# A minibinder against a Williamsia NADAR family protein

## The starting design

The starting design was a 90-residue minibinder that laid its third and fourth helices against a NADAR family protein from Williamsia. All structures and binding effects here were computed, not measured.

Target sequence: MTDPRPLVIGSFTGAYAYLASAAPVPTPFRGTVFSSSEHAFAAARAAHPDDVVHIASIESAEDATAFGESVEAVEDWGVDRYQAMEIIVAAKFAHNADLGVALAATMGSVLVNGNTAHDQIWGTCVCPEHIDVDGDNALGVILMSVRMRLAAELAAPDPLETESP

Starting binder: MDEEEKFLFFLKSFKIEEFKEILEKLLDKLDKKYKKKFKNSKNSDLIRFQLKKAKEDLDEIKEKGFDDEEIIIDFGLMILLIWRLFRKKQ

Predicted starting complex, target first:
């Protein structure tokens, strides 16, 4: 007997690992296909084209994030980062259609980017220090917005199919 | 968690044709609350971004005539998460 899908998906691991920004999922952004959403996000922050090129060459998402944090950021990054992440996540699931279907199949579940890395911006940290302090969970909310739009697009009539001969 | 279950149950008690209007009114209330009390909060930029995207998504749902209950309920759950940003300690 299979269990129903949980109301809250609180960790982007196991069957849900593809939801994590560090997942090794090809992610197009500004003309480059990055190895992960974390690579693309680091590149979005980087002010200088040489740093963007270097980020694209880095193998691991962890190293890409570390390098991206060490370089000069574009102006207004504090404001622009949310829109950048939304664009990146939308591109990830549009480019990888099977993962887009998988994301849409999580409809009805709240998506929470649970972590132990003290990230209270893009997720909610569940370490003992933060267990009673909710994070902003911005990645989770962005994923749910992208999920809703993907599901709506899949339900919409194809304009070419409705065209009269 | 327990709040999510109660909110989901509340949403499922409405007829599908009423959902879009109820969610629109909720977004309007959140937008007014943001402008009145949260423009200078620590997470002001996130709240503004999420409200803008939610309004655009709702407009798209309404414009395309989507009546899929699962999509509208899922949108409601996203609104619940945005609403929680207003209840966090500053």

Binder helix 3 ran from the target's Tyr82 and Glu86 across the target helix bearing Val141, Met144 and Met148. Helix 4 lay between that helix and the target loop around Met107, ending near the target's Asp136. Each trial made several changes to the incumbent, the best design so far.

## The edges and helix 3

The first trial combined E5L and F66N. Binder Glu5 had touched target Leu7, while Phe66, in the loop between helices 3 and 4, rested on target Ala152. Predicted binding was greatly diminished. Leu5 kept Leu7 and reached target Val110, but Asn66 made no lasting contact. Losing the ring's nonpolar cover may have outweighed that gain.

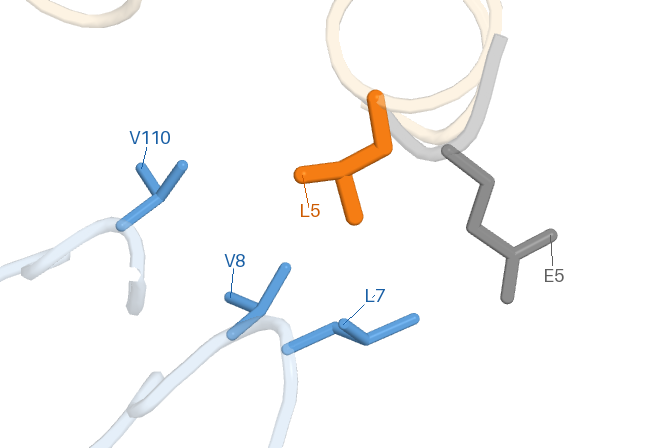
E5L near target Leu7, Val8 and Val110, with the old side chain gray, the new one orange and target residues blue. Throughout, dashed lines are the polar contacts of just the one model drawn; some don't hold up in repeat predictions, and the text doesn't count them.

Next came D57E and F66W. Binder Asp57 had hydrogen-bonded to target Ser145, touched Met148 and formed a salt bridge with Arg149; Phe66 lay on Ala152. The prediction was for weaker binding than the incumbent's. Both larger side chains kept their partners, but helix 4 lost contacts with target Met107 and Met144, suggesting that the added bulk shifted its seating.

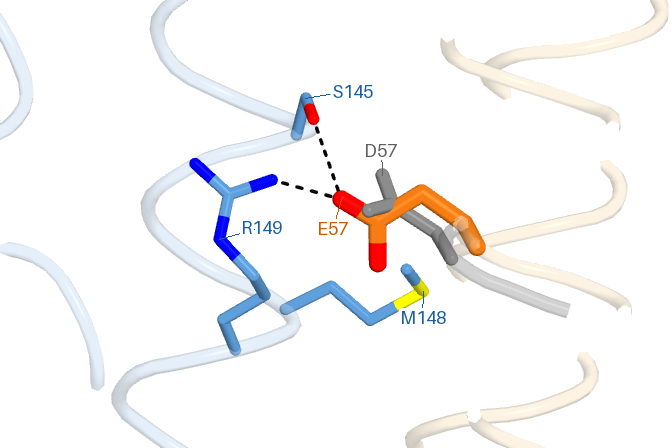
D57E beside target Ser145, Met148 and Arg149.

The third trial made D45N, L46I and F49N. Binder Asp45 had grazed target Gly78, Val79 and Tyr82; Leu46 met Tyr82, Asp136 and Ala138; and Phe49 lay against Tyr82, Gln83, Glu86 and Ile142. With these changes, binding was expected to weaken sharply. No reliable complex emerged. A small amide was plausibly a poor substitute for the broad ring at 49.

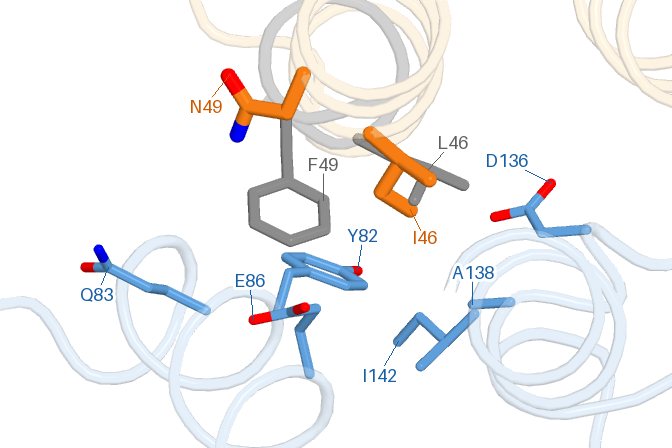
L46I and F49N among target Tyr82, Gln83, Glu86, Asp136, Ala138 and Ile142.

F49G and L85Y altered the same binder ring, between target Tyr82 and Ile142, along with Leu85, which touched target Asp136. Together they severely impaired predicted binding. The binder could not be placed with confidence. Glycine removes the side chain and destabilizes helices, a likely cost, though the tyrosine may have contributed.

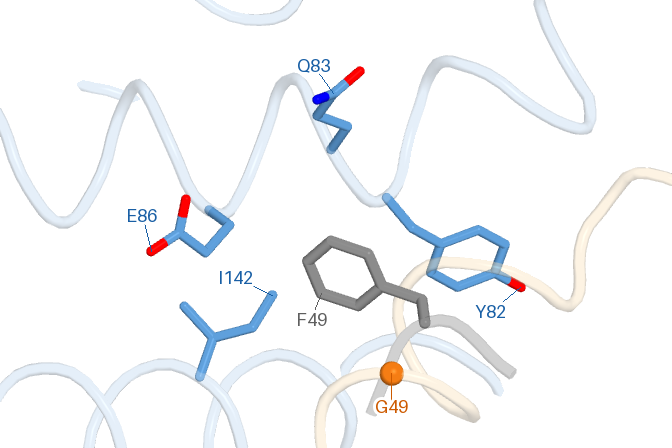
F49G facing target Tyr82, Gln83, Glu86 and Ile142.

## Helix 4 and its neighbors

The fifth trial paired M78H with K88Y. Binder Met78 had rested on target Met144 and Ser145, and Lys88 touched Asp134 while forming a salt bridge with Asp136. Modelled binding fell steeply. The pose was too uncertain to read, but putting a polar ring in a greasy spot and removing a positive charge from beside an acidic loop could each have hurt.

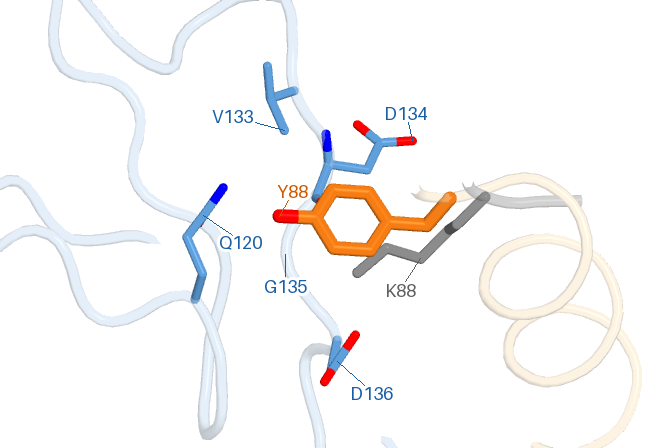
K88Y, with the variant laid onto the earlier pose, near target Asp134, Gly135 and Asp136.

E4K, L46K and F66Y followed. Binder Glu4 had contacted target Leu7, Leu46 had touched Tyr82, Asp136 and Ala138, and Phe66 had met Ala152. The computed verdict was weaker binding. Lys4 and Tyr66 kept the old contacts. Lys46 formed a salt bridge with Asp136 but left Tyr82 and Ala138, while binder Phe49 lost Gln83 and Glu86. The new charge pair apparently did not repay the lost packing.

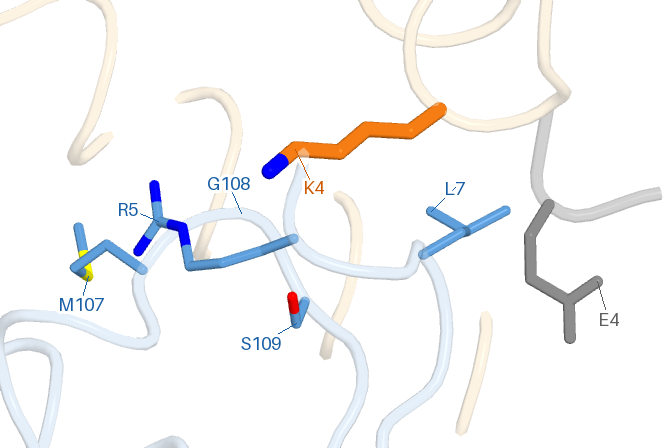
E4K, with the old binder laid onto the new pose, near target Arg5, Leu7 and Met107.

The seventh trial introduced F49W, D57A and L85H. On the target, Phe49 had covered the Tyr82 patch, Asp57 had engaged Ser145, Met148 and Arg149, and Leu85 had touched Asp136. Binding was expected to drop substantially. Trp49 traded Gln83 for Val141, His85 only skimmed Asp136, and Ala57 lost its hydrogen bond and salt bridge. Binder Ile61 and Ile71 also came off Met148, so loosening around that methionine was a possible cause.

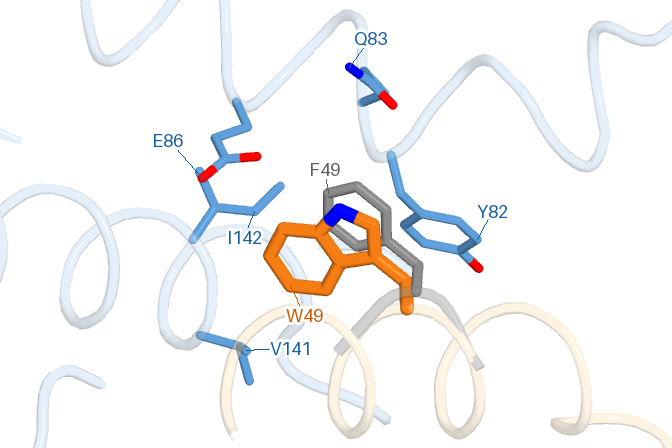
F49W against target Tyr82, Gln83, Glu86, Val141 and Ile142.

L46E and L77F replaced binder leucines that had touched, respectively, the target's Tyr82, Asp136 and Ala138 and its Gly108 and Val110. The pair badly impaired modelled binding. There was no dependable pose, but a glutamate at 46 would probably be repelled by Asp136.

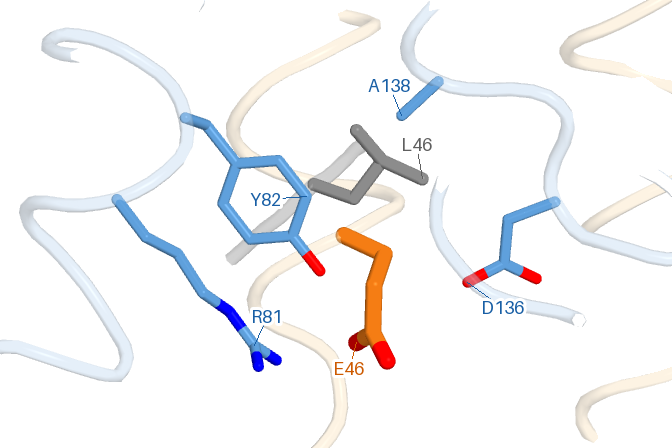
L46E near target Arg81, Tyr82, Asp136 and Ala138.

L77F appeared again with D74W. Binder Leu77 had lain on target Gly108 and Val110, while Asp74 touched Met107, hydrogen-bonded to the Gly108 backbone and paired with Arg147. Predicted binding was diminished. Trp74 spread along the target loop from Met107 to Val110 without those polar bonds, and Phe77 retained only Val110. Aromatic bulk seemed a poor exchange for specific polar pairing.

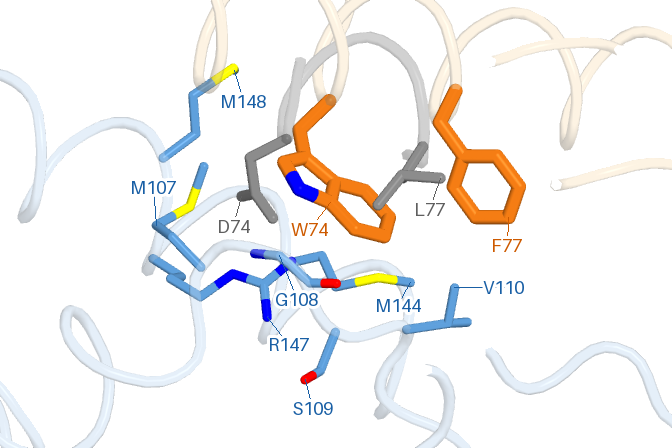
D74W and L77F beside target Met107, Gly108, Val110 and Arg147.

The tenth trial made R48F and L81V. Binder Arg48 had just brushed target Val79, whereas Leu81 sat against Val110, Val141 and Met144. The prediction was weaker binding than the incumbent's. Phe48 found no stable partner, and Val81 no longer reached Val141. Valine's shorter reach and lower helix propensity may both have mattered.

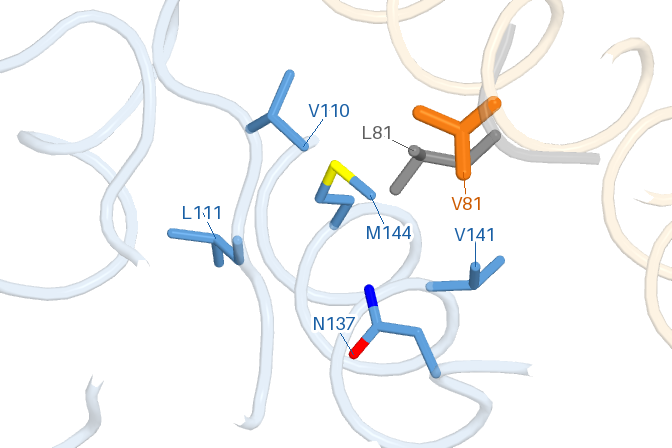
L81V among target Val110, Val141 and Met144.

## Around target Met148 and Tyr82

E70S and I71A shortened neighbors at the start of helix 4. Binder Glu70 had formed a salt bridge with target Arg5 and touched Met107; Ile71 contacted Met107, Met148, Ala151 and Ala152. With both introduced, binding was expected to improve greatly, and this design became the incumbent. Ser70 kept only Met107 and Ala71 only Met148. Elsewhere, binder Leu8 reached target Leu7 and Lys53 reached Ser145, while Asp57 lost its hydrogen bond to that serine. Smaller side chains may have let the helices settle differently, but the contacts did not clearly explain the gain.

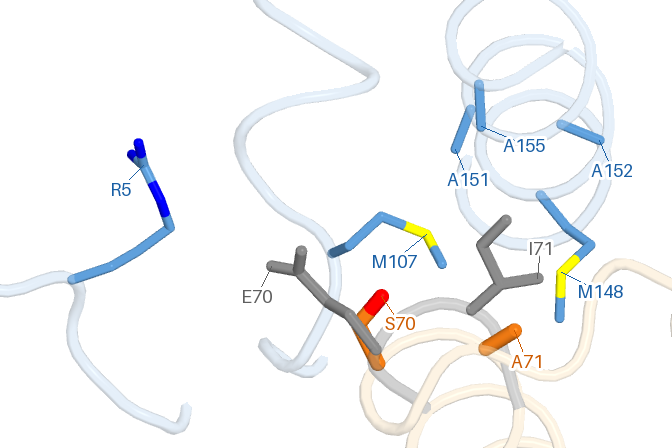
I71A and E70S near target Arg5, Met107, Met148, Ala151 and Ala152.

On this background came D45L and L85Y. Both binder positions had been peripheral, Asp45 grazing target Gly78, Val79 and Tyr82, and Leu85 grazing Asp136. The changes sharply impaired predicted binding. No trustworthy pose remained, and such light contacts offered little explanation. Tyr85 had now featured in two large setbacks, though never alone.

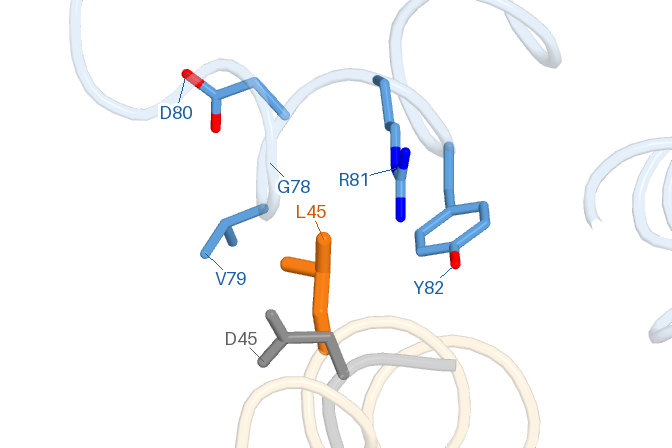
D45L, with the variant laid onto the earlier pose, near target Gly78, Val79 and Tyr82.

The thirteenth trial combined F49H, K53L and D74N. Binder Phe49 had lain on target Tyr82, Glu86 and Ile142; Lys53 paired with Glu86 and touched Ser145; and Asp74 engaged Met107, Gly108 and Arg147. Modelled binding was enhanced, and all three changes were carried forward.

His49 kept the ring's contacts and added a hydrogen bond to Glu86. Leu53 extended onto target Val141 and Ile142, while binder Lys52 took over the Glu86 salt bridge. Asn74 touched Met107 and Met148 and hydrogen-bonded to Arg147 and the Met144 backbone. The set appeared to add nonpolar cover while keeping polar groups satisfied, though no single change could be credited.

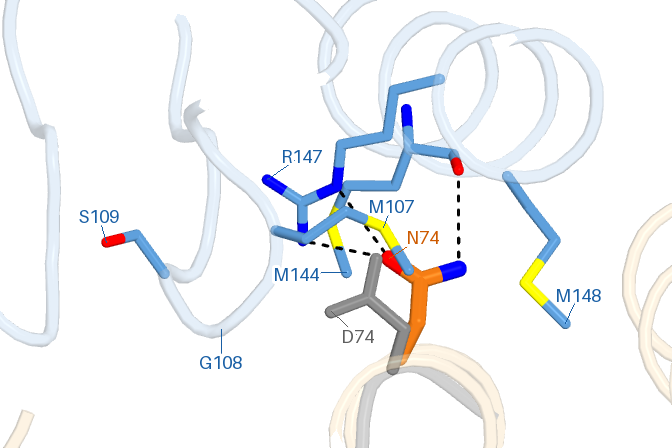
D74N among target Met107, Gly108, Met144, Arg147 and Met148.

L46A and A71P came next. Binder Leu46 had been touching target Tyr82 and Asp136, and Ala71 rested on Met148. The computed result was far weaker binding than the incumbent's. The complex could not be modelled reliably. Alanine would leave Tyr82 less covered, and proline might distort the start of helix 4.

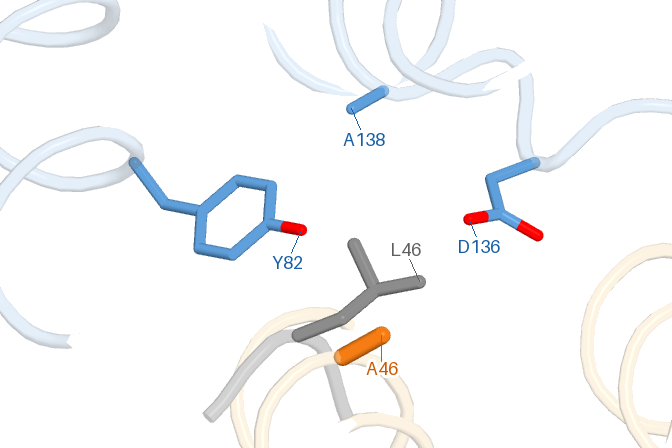
L46A, with the variant laid onto the earlier pose, beside target Tyr82, Asp136 and Ala138.

## The two ends of the interface

The fifteenth trial made D45E, L53M and K88L. Binder Asp45 now lay against target Val79 and Tyr82, and Leu53 against Glu86, Val141, Ile142 and Ser145. Lys88 hydrogen-bonded to the Asp134 and Gly135 backbone and paired with Asp136. With these changes, binding was expected to weaken greatly. No convincing pose was found. Leucine at 88 can make none of those polar bonds, a plausible cause, although the milder substitutions could not be cleared.

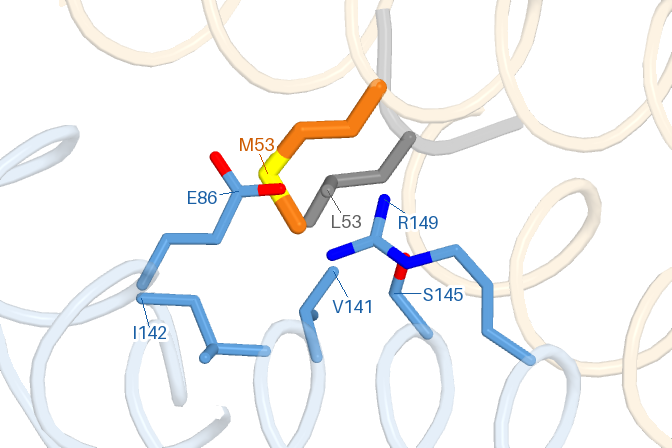
L53M near target Glu86, Val141, Ile142 and Ser145.

F66L and L85H followed. Binder Phe66 by now spanned target Met148, Ala151, Ala152 and Ala155, while Leu85 only skimmed Asp136. The pair impaired predicted binding. His85 met Asp136 more fully and binder Asp57 regained its hydrogen bond to Ser145, but Leu66 fell short of Ala155. The flat ring may have suited this alanine-rich surface better.

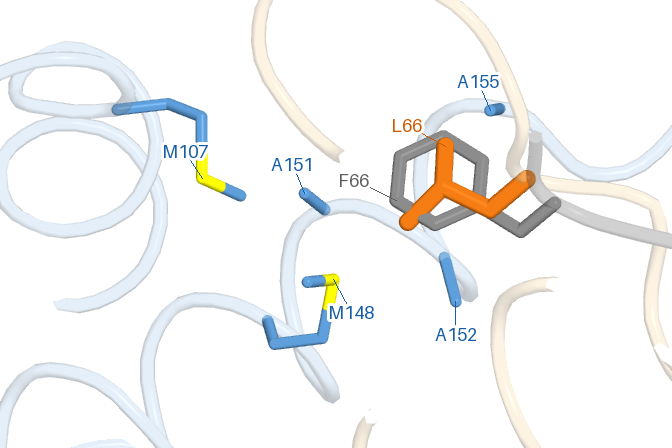
F66L over target Met148, Ala151, Ala152 and Ala155.

The seventeenth trial paired E60I with R84N. Binder Glu60 had touched target Met148, and Arg84 had no persistent partner on the target. Predicted binding was enhanced, and both changes were kept. Ile60 lay against Met148 and Arg149, while Asn84 stayed out of contact. Binder Met78 traded Ser145 for Val141, and Lys89 replaced Lys88 as the salt-bridge partner of Asp136. Better nonpolar cover of Met148 was a likely reason, though an indirect effect of Asn84 remained possible.

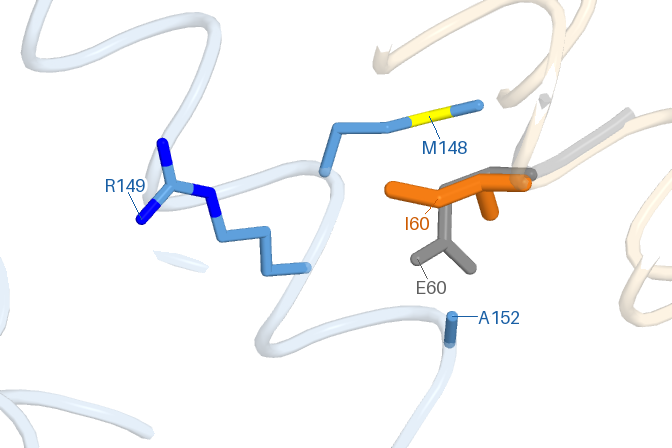
E60I beside target Met148, Arg149 and Ala152.

## What the target wants

The best design overall carried F49H, K53L, E60I, E70S, I71A, D74N and R84N. It had a confidently modelled interface and was predicted to bind far better than the start.

Final binder: MDEEEKFLFFLKSFKIEEFKEILEKLLDKLDKKYKKKFKNSKNSDLIRHQLKLAKEDLDIIKEKGFDDESAIINFGLMILLIWNLFRKKQ

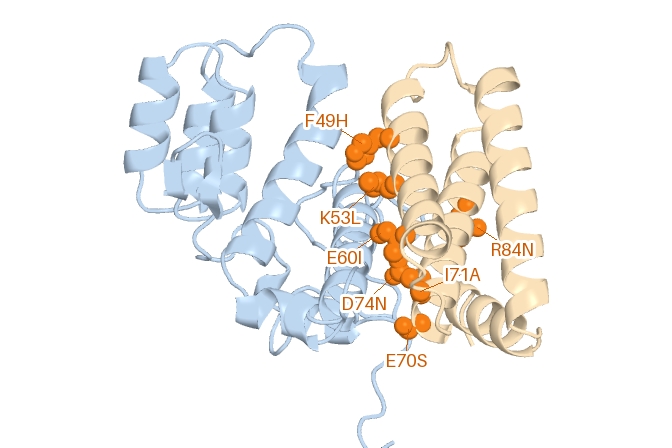
The final complex, with the target pale blue, the binder pale orange and side chains that differ from the start as orange spheres.

The predictions favored a nonpolar center: binder Leu53, Leu77, Met78 and Leu81 over the target's Val110, Val141, Ile142 and Met144, with Ile60, Ile61 and Phe66 around target Met148. Beside these, they favored small residues at binder positions 70 and 71.

Polar groups fitted where they had partners. The favored design placed a hydrogen-bonding ring at binder position 49 and a lysine at 52 by target Glu86, an asparagine at 74 by target Arg147, and lysines at 88 and 89 by the acidic loop around target Asp136.

The predictions disfavored designs that replaced the binder's Leu46, Phe66 or Lys88, removed the ring at 49, put proline at 71, or added rings at 74, 77, 78 or 85. Since every change was tested alongside others, these preferences are firmer for the combinations than for any one residue.